# Minibinder substitutions against a HicB family nuclease

The target was a nuclease of the RNase H fold, HicB family.

Target sequence: MTRTFTAIVHKKNDIYIAECPEIGTVSQGYTIEEAVANLQEATELYLEEFPTQQSFRPILTTFEIAVHA

Starting binder sequence: MSAEELVKLFIEKLEKNDAFRSLPEEVKEEFYEVLREALEKYGEKGGFMEIARDVLLFTLRVVAYDVKDDPEKAEELIRLGRRLIRLARENQ

Backbone model:
Amino acid sequence: MTRTFTAIVHKKNDIYIAECPEIGTVSQGYTIEEAVANLQEATELYLEEFPTQQSFRPILTTFEIAVHA
Amino acid sequence: MSAEELVKLFIEKLEKNDAFRSLPEEVKEEFYEVLREALEKYGEKGGFMEIARDVLLFTLRVVAYDVKDDPEKAEELIRLGRRLIRLARENQ
């Protein structure tokens, strides 16, 4: 049995940062694939110590602000 | 034991750990602030595991953002985080 979690990935300088919004775990890697694999490992470590009851997928949305230059 | 005493034990373990000691002062201050905030949120309810959880999550963030290209330091910080969880579990 598997559970699906979200990975949000962004690039910072020469590395990728992956974050799991459902749990709050983070990771890094030199490739997207490495960062996500490391995120999986960090999230598995967290869940070993703190089993979660919920796995709500995040909803992506947008908002606007006024920008004055 | 009280949550305040647990946090004092956490601080002792952090300060003896070489990987923690090698962190920039700003990062160490963030660790102390996380502990203070967790104590405020959970301390009156005896939330030992909640305090350990917040510390583990912050430790993983430090590993991701502040321990670049040093897998040995990253592993040591993760081991420290697991040790703090065991300490909390043993004393709750």

All structures and binding outcomes described here were predicted by computation, and none was measured in an assay.

## p.Leu56Lys/p.Ala64Leu

The first design changed two residues in binder helix 4. Leu56 had rested against target Leu45, Tyr46 and Phe50, and Ala64 against target Val26 and Ser27. The pair came out far behind the starting design in the prediction. No reliable binding arrangement emerged. Burying a lysine's charge among hydrophobic side chains was a plausible cause, although its effect could not be separated from that of the larger residue at 64.

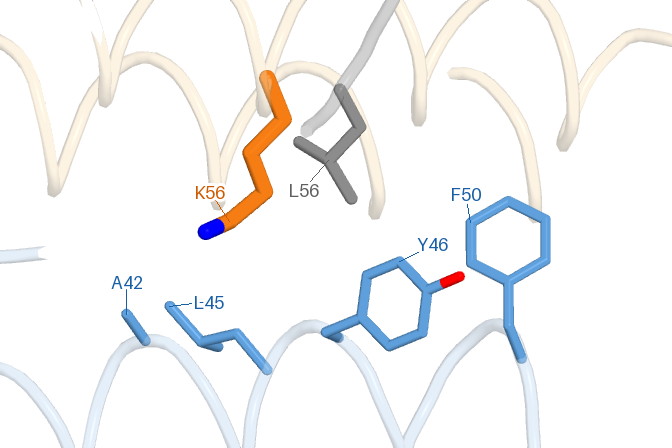
Binder p.Leu56Lys, with the old side chain in gray, the new one in orange, and target Ala42, Leu45, Tyr46 and Phe50 in blue. In every panel, a dashed line is a polar contact in that particular model; the description keeps to bonds found in a majority of the models.

## p.Ala64Gln

Binder Ala64, whose methyl group lay beside target strand residues Val26 and Ser27, was next replaced with glutamine alone. The modelled interface improved greatly, and this design became the current lead. Gln64 still touched target Ser27 and made a backbone hydrogen bond to target Gln28. Binder Leu60 also reached target Tyr46, and binder Tyr65 reached target Ser27 and Gln28, while binder Arg82 left target Leu45. A longer, neutral polar residue seemed to seat the helix better along the strand.

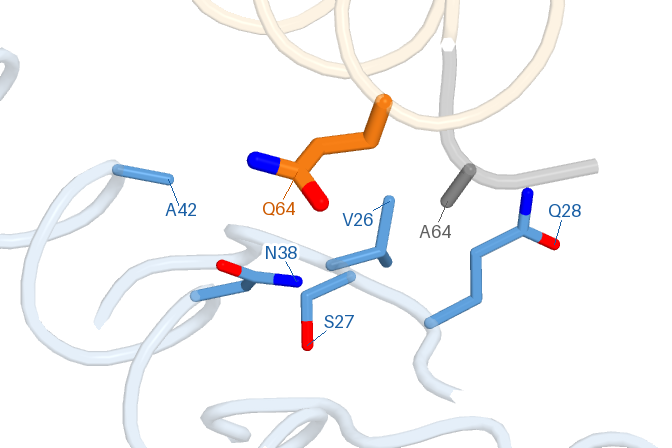
Binder p.Ala64Gln beside target Val26, Ser27 and Gln28.

## p.Ala52Ile/p.Gln64Arg

In binder helix 4, isoleucine replaced Ala52, which only grazed target Phe50, and arginine replaced Gln64, the partner of target Ser27 and Gln28. A large predicted loss followed, and the binder could not be placed with confidence. Either larger side chain might have crowded the interface.

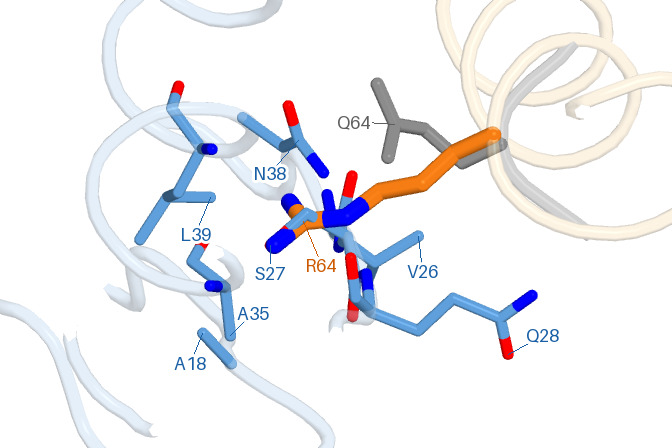
Binder p.Gln64Arg, laid onto the earlier design's pose, near target Ser27, Gln28 and Asn38.

## p.Tyr65Phe/p.Lys73Leu

Binder Tyr65, lying across target Ile17, Val26, Ser27 and Gln28, became phenylalanine, while Lys73 in helix 5, with no consistent target contact, became leucine. This design came out ahead in the prediction, and both substitutions entered the current lead. Phe65 covered the same residues, and Leu73 likewise found no steady partner. Removing the hydroxyl may have suited the hydrophobic surface around target Ile17, or leucine may have favored the binder's helix; the contacts did not settle which.

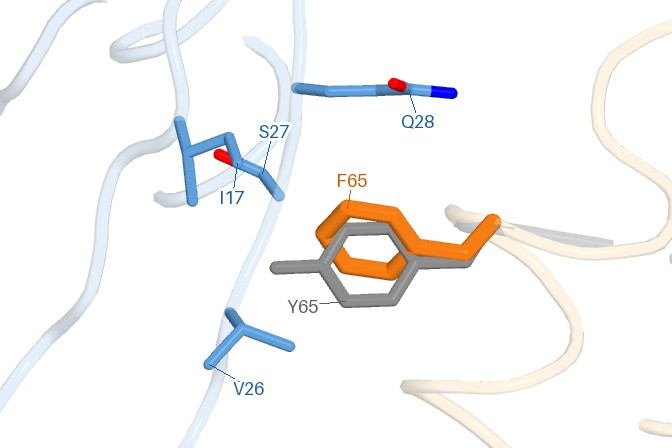
Binder p.Tyr65Phe with target Ile17, Val26, Ser27 and Gln28.

## p.Leu60Phe

Phenylalanine took the place of binder Leu60, which sat in helix 4 against target Leu45 and Tyr46. The design was predicted to bind much more weakly. It yielded no dependable pose, suggesting that the space at this central position accommodated leucine but not a larger, rigid ring.

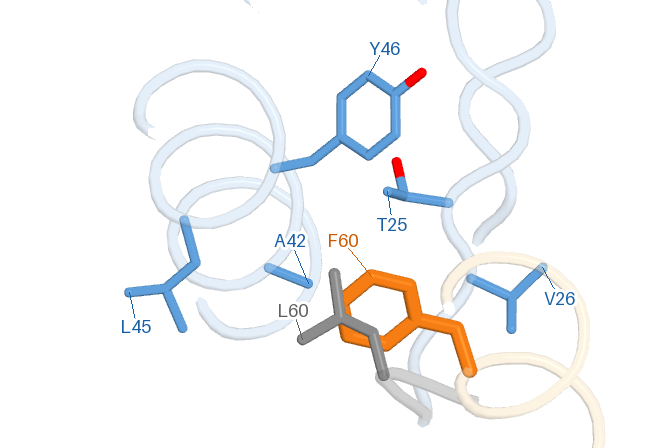
Binder p.Leu60Phe among target Thr25, Val26, Ala42, Leu45 and Tyr46.

## p.Arg53Tyr/p.Gln64Asn

Binder Arg53 in helix 4, which leaned on target Tyr46 and Phe50, became tyrosine. Binder Gln64 became asparagine; in the current lead it had touched target Ser27 and hydrogen-bonded to the main chain of target Gln28, in addition to the bond from its own backbone. The modelled interface deteriorated sharply, leaving the binder's placement uncertain. The shorter amide may have fallen short of the strand, though the new ring at 53 could also have been responsible.

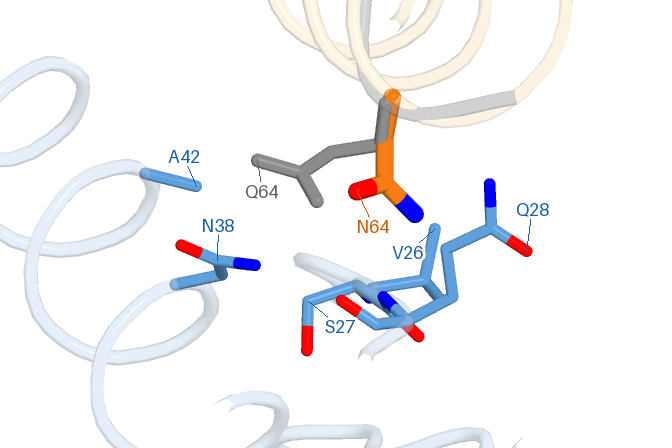
Binder p.Gln64Asn, superimposed on the earlier design's pose, beside target Val26, Ser27 and Gln28.

## p.Gln64His

Histidine alone was substituted for binder Gln64, opposite target Ser27 and Gln28. The result was a large predicted loss. His64 kept the hydrogen bond from its own backbone and touched target Asn38, but gave up target Ser27 and the bond to the Gln28 main chain. Binder Lys68 also lost contact with target Gln28. The ring probably could not reproduce the reach and geometry of glutamine's flexible amide.

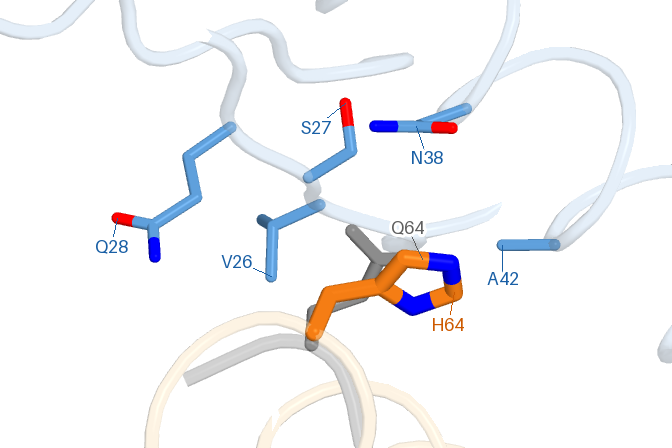
Binder p.Gln64His with target Ser27, Gln28 and Asn38.

## p.Arg61Val

Binder Arg61, which lay against target Val26 from helix 4, was shortened to valine. The design fell behind the current lead in the prediction. Val61 only brushed target Val26, and binder Leu60 lost target Tyr46, although binder Ile78 gained target Leu45. Arginine's long aliphatic stem apparently supplied a reach that valine lacked, and valine's lower helix propensity may have added to the cost.

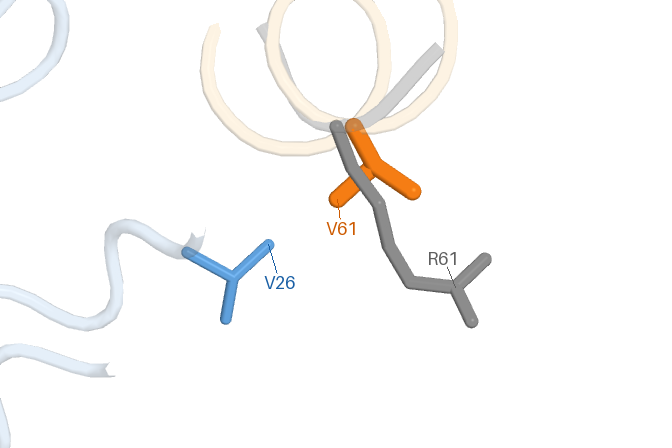
Binder p.Arg61Val next to target Val26.

## p.Phe65Glu

Glutamate replaced binder Phe65, the ring covering target Ile17, Val26, Ser27 and Gln28. Predicted binding became far weaker, with no trustworthy complex to inspect. The likely explanation was that a broad nonpolar face had been exchanged for a carboxylate, which is costly to strip of water beside isoleucine and valine.

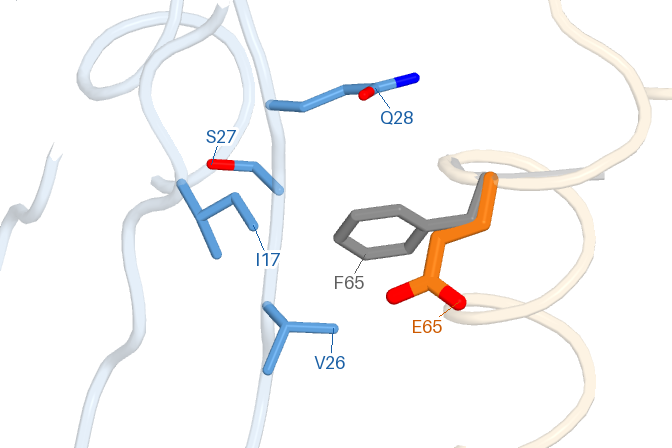
Binder p.Phe65Glu, laid onto the earlier design's pose, with target Ile17, Val26, Ser27 and Gln28.

## p.Arg53Lys/p.Phe65Tyr

This design put lysine in place of binder Arg53, against target Tyr46 and Phe50, and restored tyrosine in place of binder Phe65, over target Ile17 and Val26 through Gln28. It came out far behind in the prediction. Lys53 retained target Phe50 but not Tyr46, while Tyr65 kept the same neighbors. Binder Ile78 met target Leu45, and binder Arg89 hydrogen-bonded to the backbone of target Glu49, without making up the difference. Arginine's flat guanidinium group may have suited the aromatic patch better than lysine's amine, but the returning hydroxyl could have contributed too.

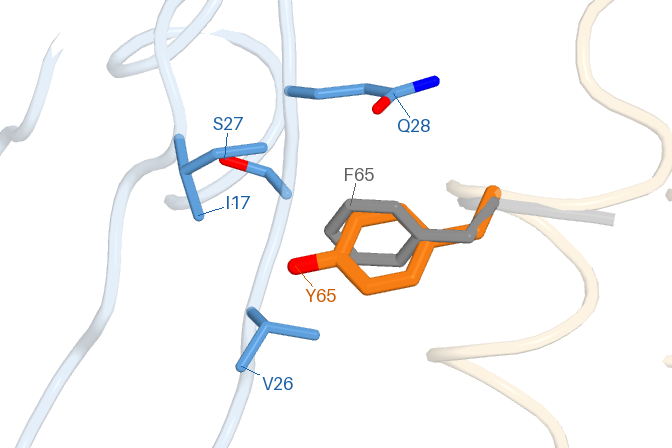
Binder p.Phe65Tyr beside target Ile17, Val26, Ser27 and Gln28.

## p.Lys68Arg

Binder Lys68, a loop residue touching target Gln28, became arginine. The prediction was essentially unchanged, and the current lead kept its lysine. Arg68 maintained that contact and added a salt bridge to target Glu34. Competition from water often offsets such pairings, which may have been why this one brought no clear benefit.

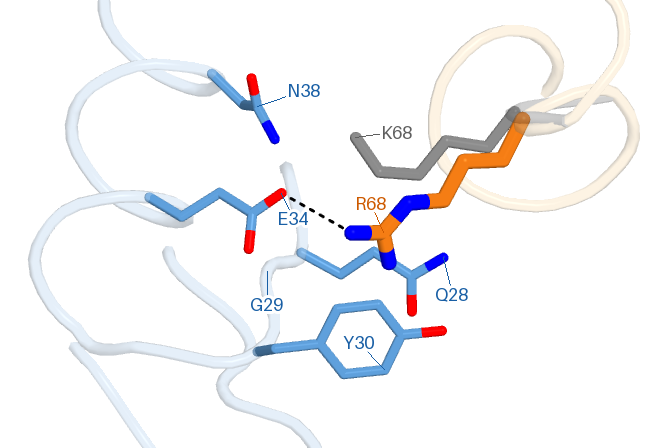
Binder p.Lys68Arg near target Gln28, Tyr30 and Glu34.

## p.Arg53Leu/p.Leu60Lys

Leucine replaced binder Arg53, beside target Tyr46 and Phe50, and lysine replaced binder Leu60, beside target Leu45 and Tyr46. Together they produced a large predicted loss, and no credible pose was obtained. A charge in the hydrophobic center was a likely liability, although the removal of Arg53 was not tested separately.

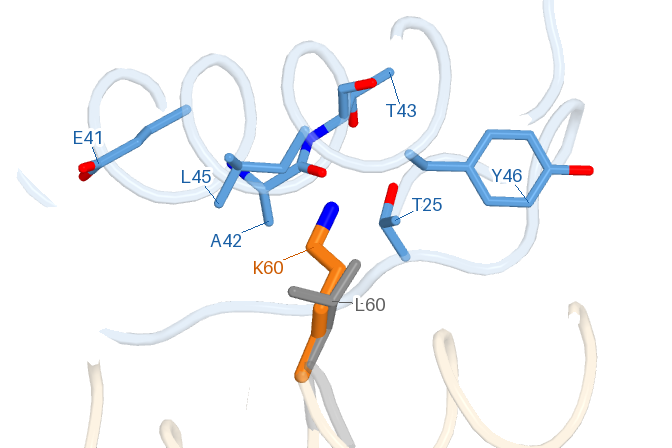
Binder p.Leu60Lys, overlaid on the earlier design's pose, among target Ala42, Leu45 and Tyr46.

## p.Arg53Trp/p.Leu57Asn

Binder Arg53, in contact with target Tyr46 and Phe50, became tryptophan, and binder Leu57, a helical turn away and also touching target Tyr46, became asparagine. The modelled interface deteriorated severely, and the binder's position was unresolved. The bulky indole might have fitted poorly, or the polar asparagine might have deprived target Tyr46 of nonpolar cover.

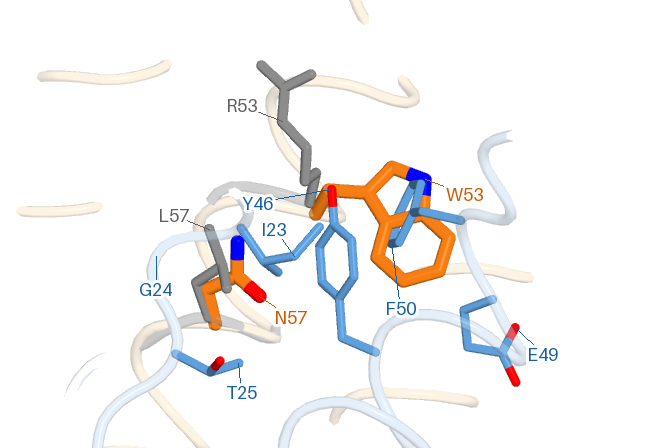
Binder p.Arg53Trp/p.Leu57Asn, laid onto the earlier design's pose, near target Gly24, Thr25, Tyr46 and Phe50.

## p.Leu56Phe

Binder Leu56, which in the current lead touched target Tyr46, Glu49 and Phe50, was enlarged to phenylalanine. The design was predicted to bind more tightly and became the current lead. Phe56 met the same residues, while binder Met49 lost target Phe50 and binder Lys68 lost target Gln28. No new partner explained the gain, but the ring may have fitted more fully against the target's aromatic side chains.

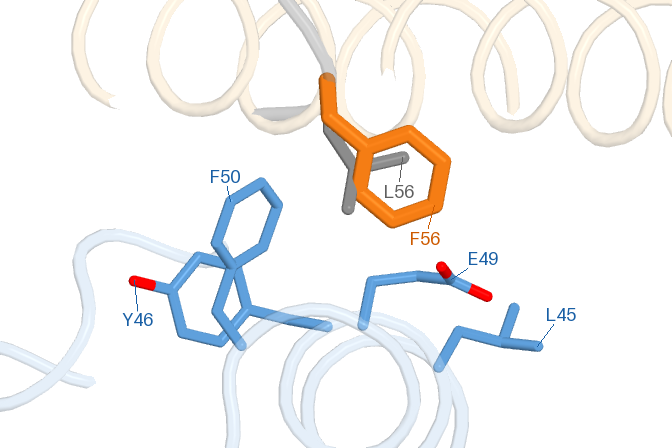
Binder p.Leu56Phe with target Leu45, Tyr46, Glu49 and Phe50.

## p.Leu60Phe/p.Phe65Tyr

With Phe56 in place, binder Leu60, against target Leu45 and Tyr46, became phenylalanine, and binder Phe65, over target Ile17 and Val26 through Gln28, became tyrosine. The prediction put this design far behind. The binder shifted, bringing Phe60 to target Thr25, Val26 and Ala42 and leaving Tyr65 without a stable contact. Binder Phe56 lost target Glu49 and Phe50, and binder Arg61 lost target Val26. New contacts, including a salt bridge from binder Arg89 to target Glu49, did not compensate. Given its earlier effect alone, Phe60 was the likelier cause.

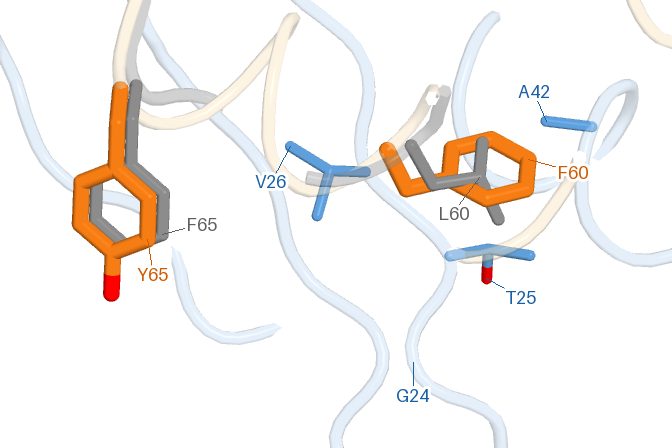
Binder p.Leu60Phe/p.Phe65Tyr, with the old binder laid onto the new pose, near target Gly24, Thr25, Val26 and Ala42.

## p.Ile85Met

Methionine replaced binder Ile85, which reached from helix 5 to target Glu49 and Phe50. Binding was predicted to be much weaker. Met85 kept those partners and binder Met49 regained target Phe50, so the contacts did not account for the loss. Possibly the branched, less flexible isoleucine held this site in shape better.

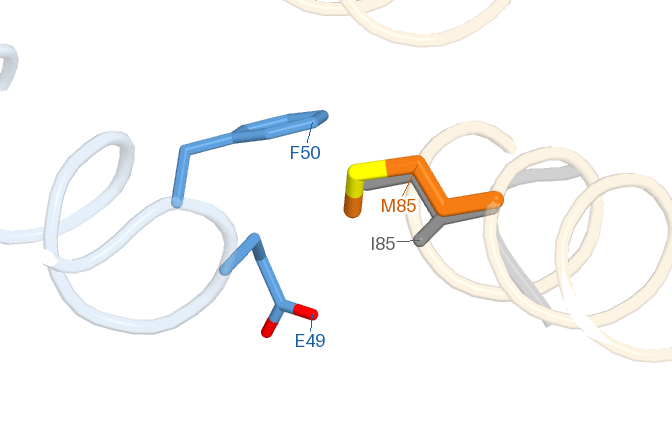
Binder p.Ile85Met beside target Glu49 and Phe50.

## p.Leu56Phe/p.Ala64Gln/p.Tyr65Phe/p.Lys73Leu

The best design overall carried these four substitutions. It came out far ahead of the starting design in the prediction, and its interface was modelled with confidence.

Final binder sequence: MSAEELVKLFIEKLEKNDAFRSLPEEVKEEFYEVLREALEKYGEKGGFMEIARDVFLFTLRVVQFDVKDDPELAEELIRLGRRLIRLARENQ

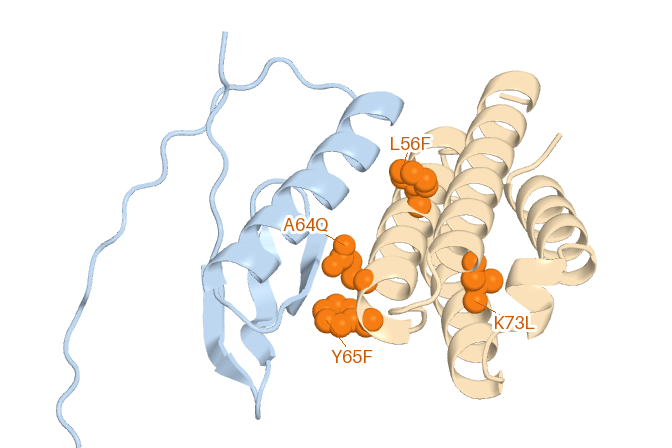
The whole final complex, with the target in pale blue, the binder in pale orange, and the side chains that differ from the start as orange spheres.

The predictions favored a binder whose helix 4 spanned two target surfaces. Against the helix and loop bearing target Leu45, Tyr46, Glu49 and Phe50, they preferred an aromatic ring at binder position 56 but leucine at 60, so the value of extra bulk depended on the site. Binder Arg53 and Leu57 completed that patch, although their replacements were only tried in pairs. From binder helix 5, the branched Ile85 met target Glu49 and Phe50, and Arg82 formed salt bridges with target Glu48 and Glu49.

Along the target strands bearing Ile17 and Val26 through Gln28, the predictions favored a long side chain at binder position 61, glutamine at 64 and an aromatic ring at 65. Glutamine gave the largest predicted gain, whereas the advantage of phenylalanine over tyrosine was never isolated.

The single substitutions that the predictions disfavored were phenylalanine at binder position 60, valine at 61, histidine at 64, glutamate at 65 and methionine at 85. Paired substitutions also cast doubt on lysine at 56 or 60, and on arginine or asparagine at 64. Overall, close nonpolar fit and a well-placed amide appeared to matter more to predicted binding than an added salt bridge at the rim.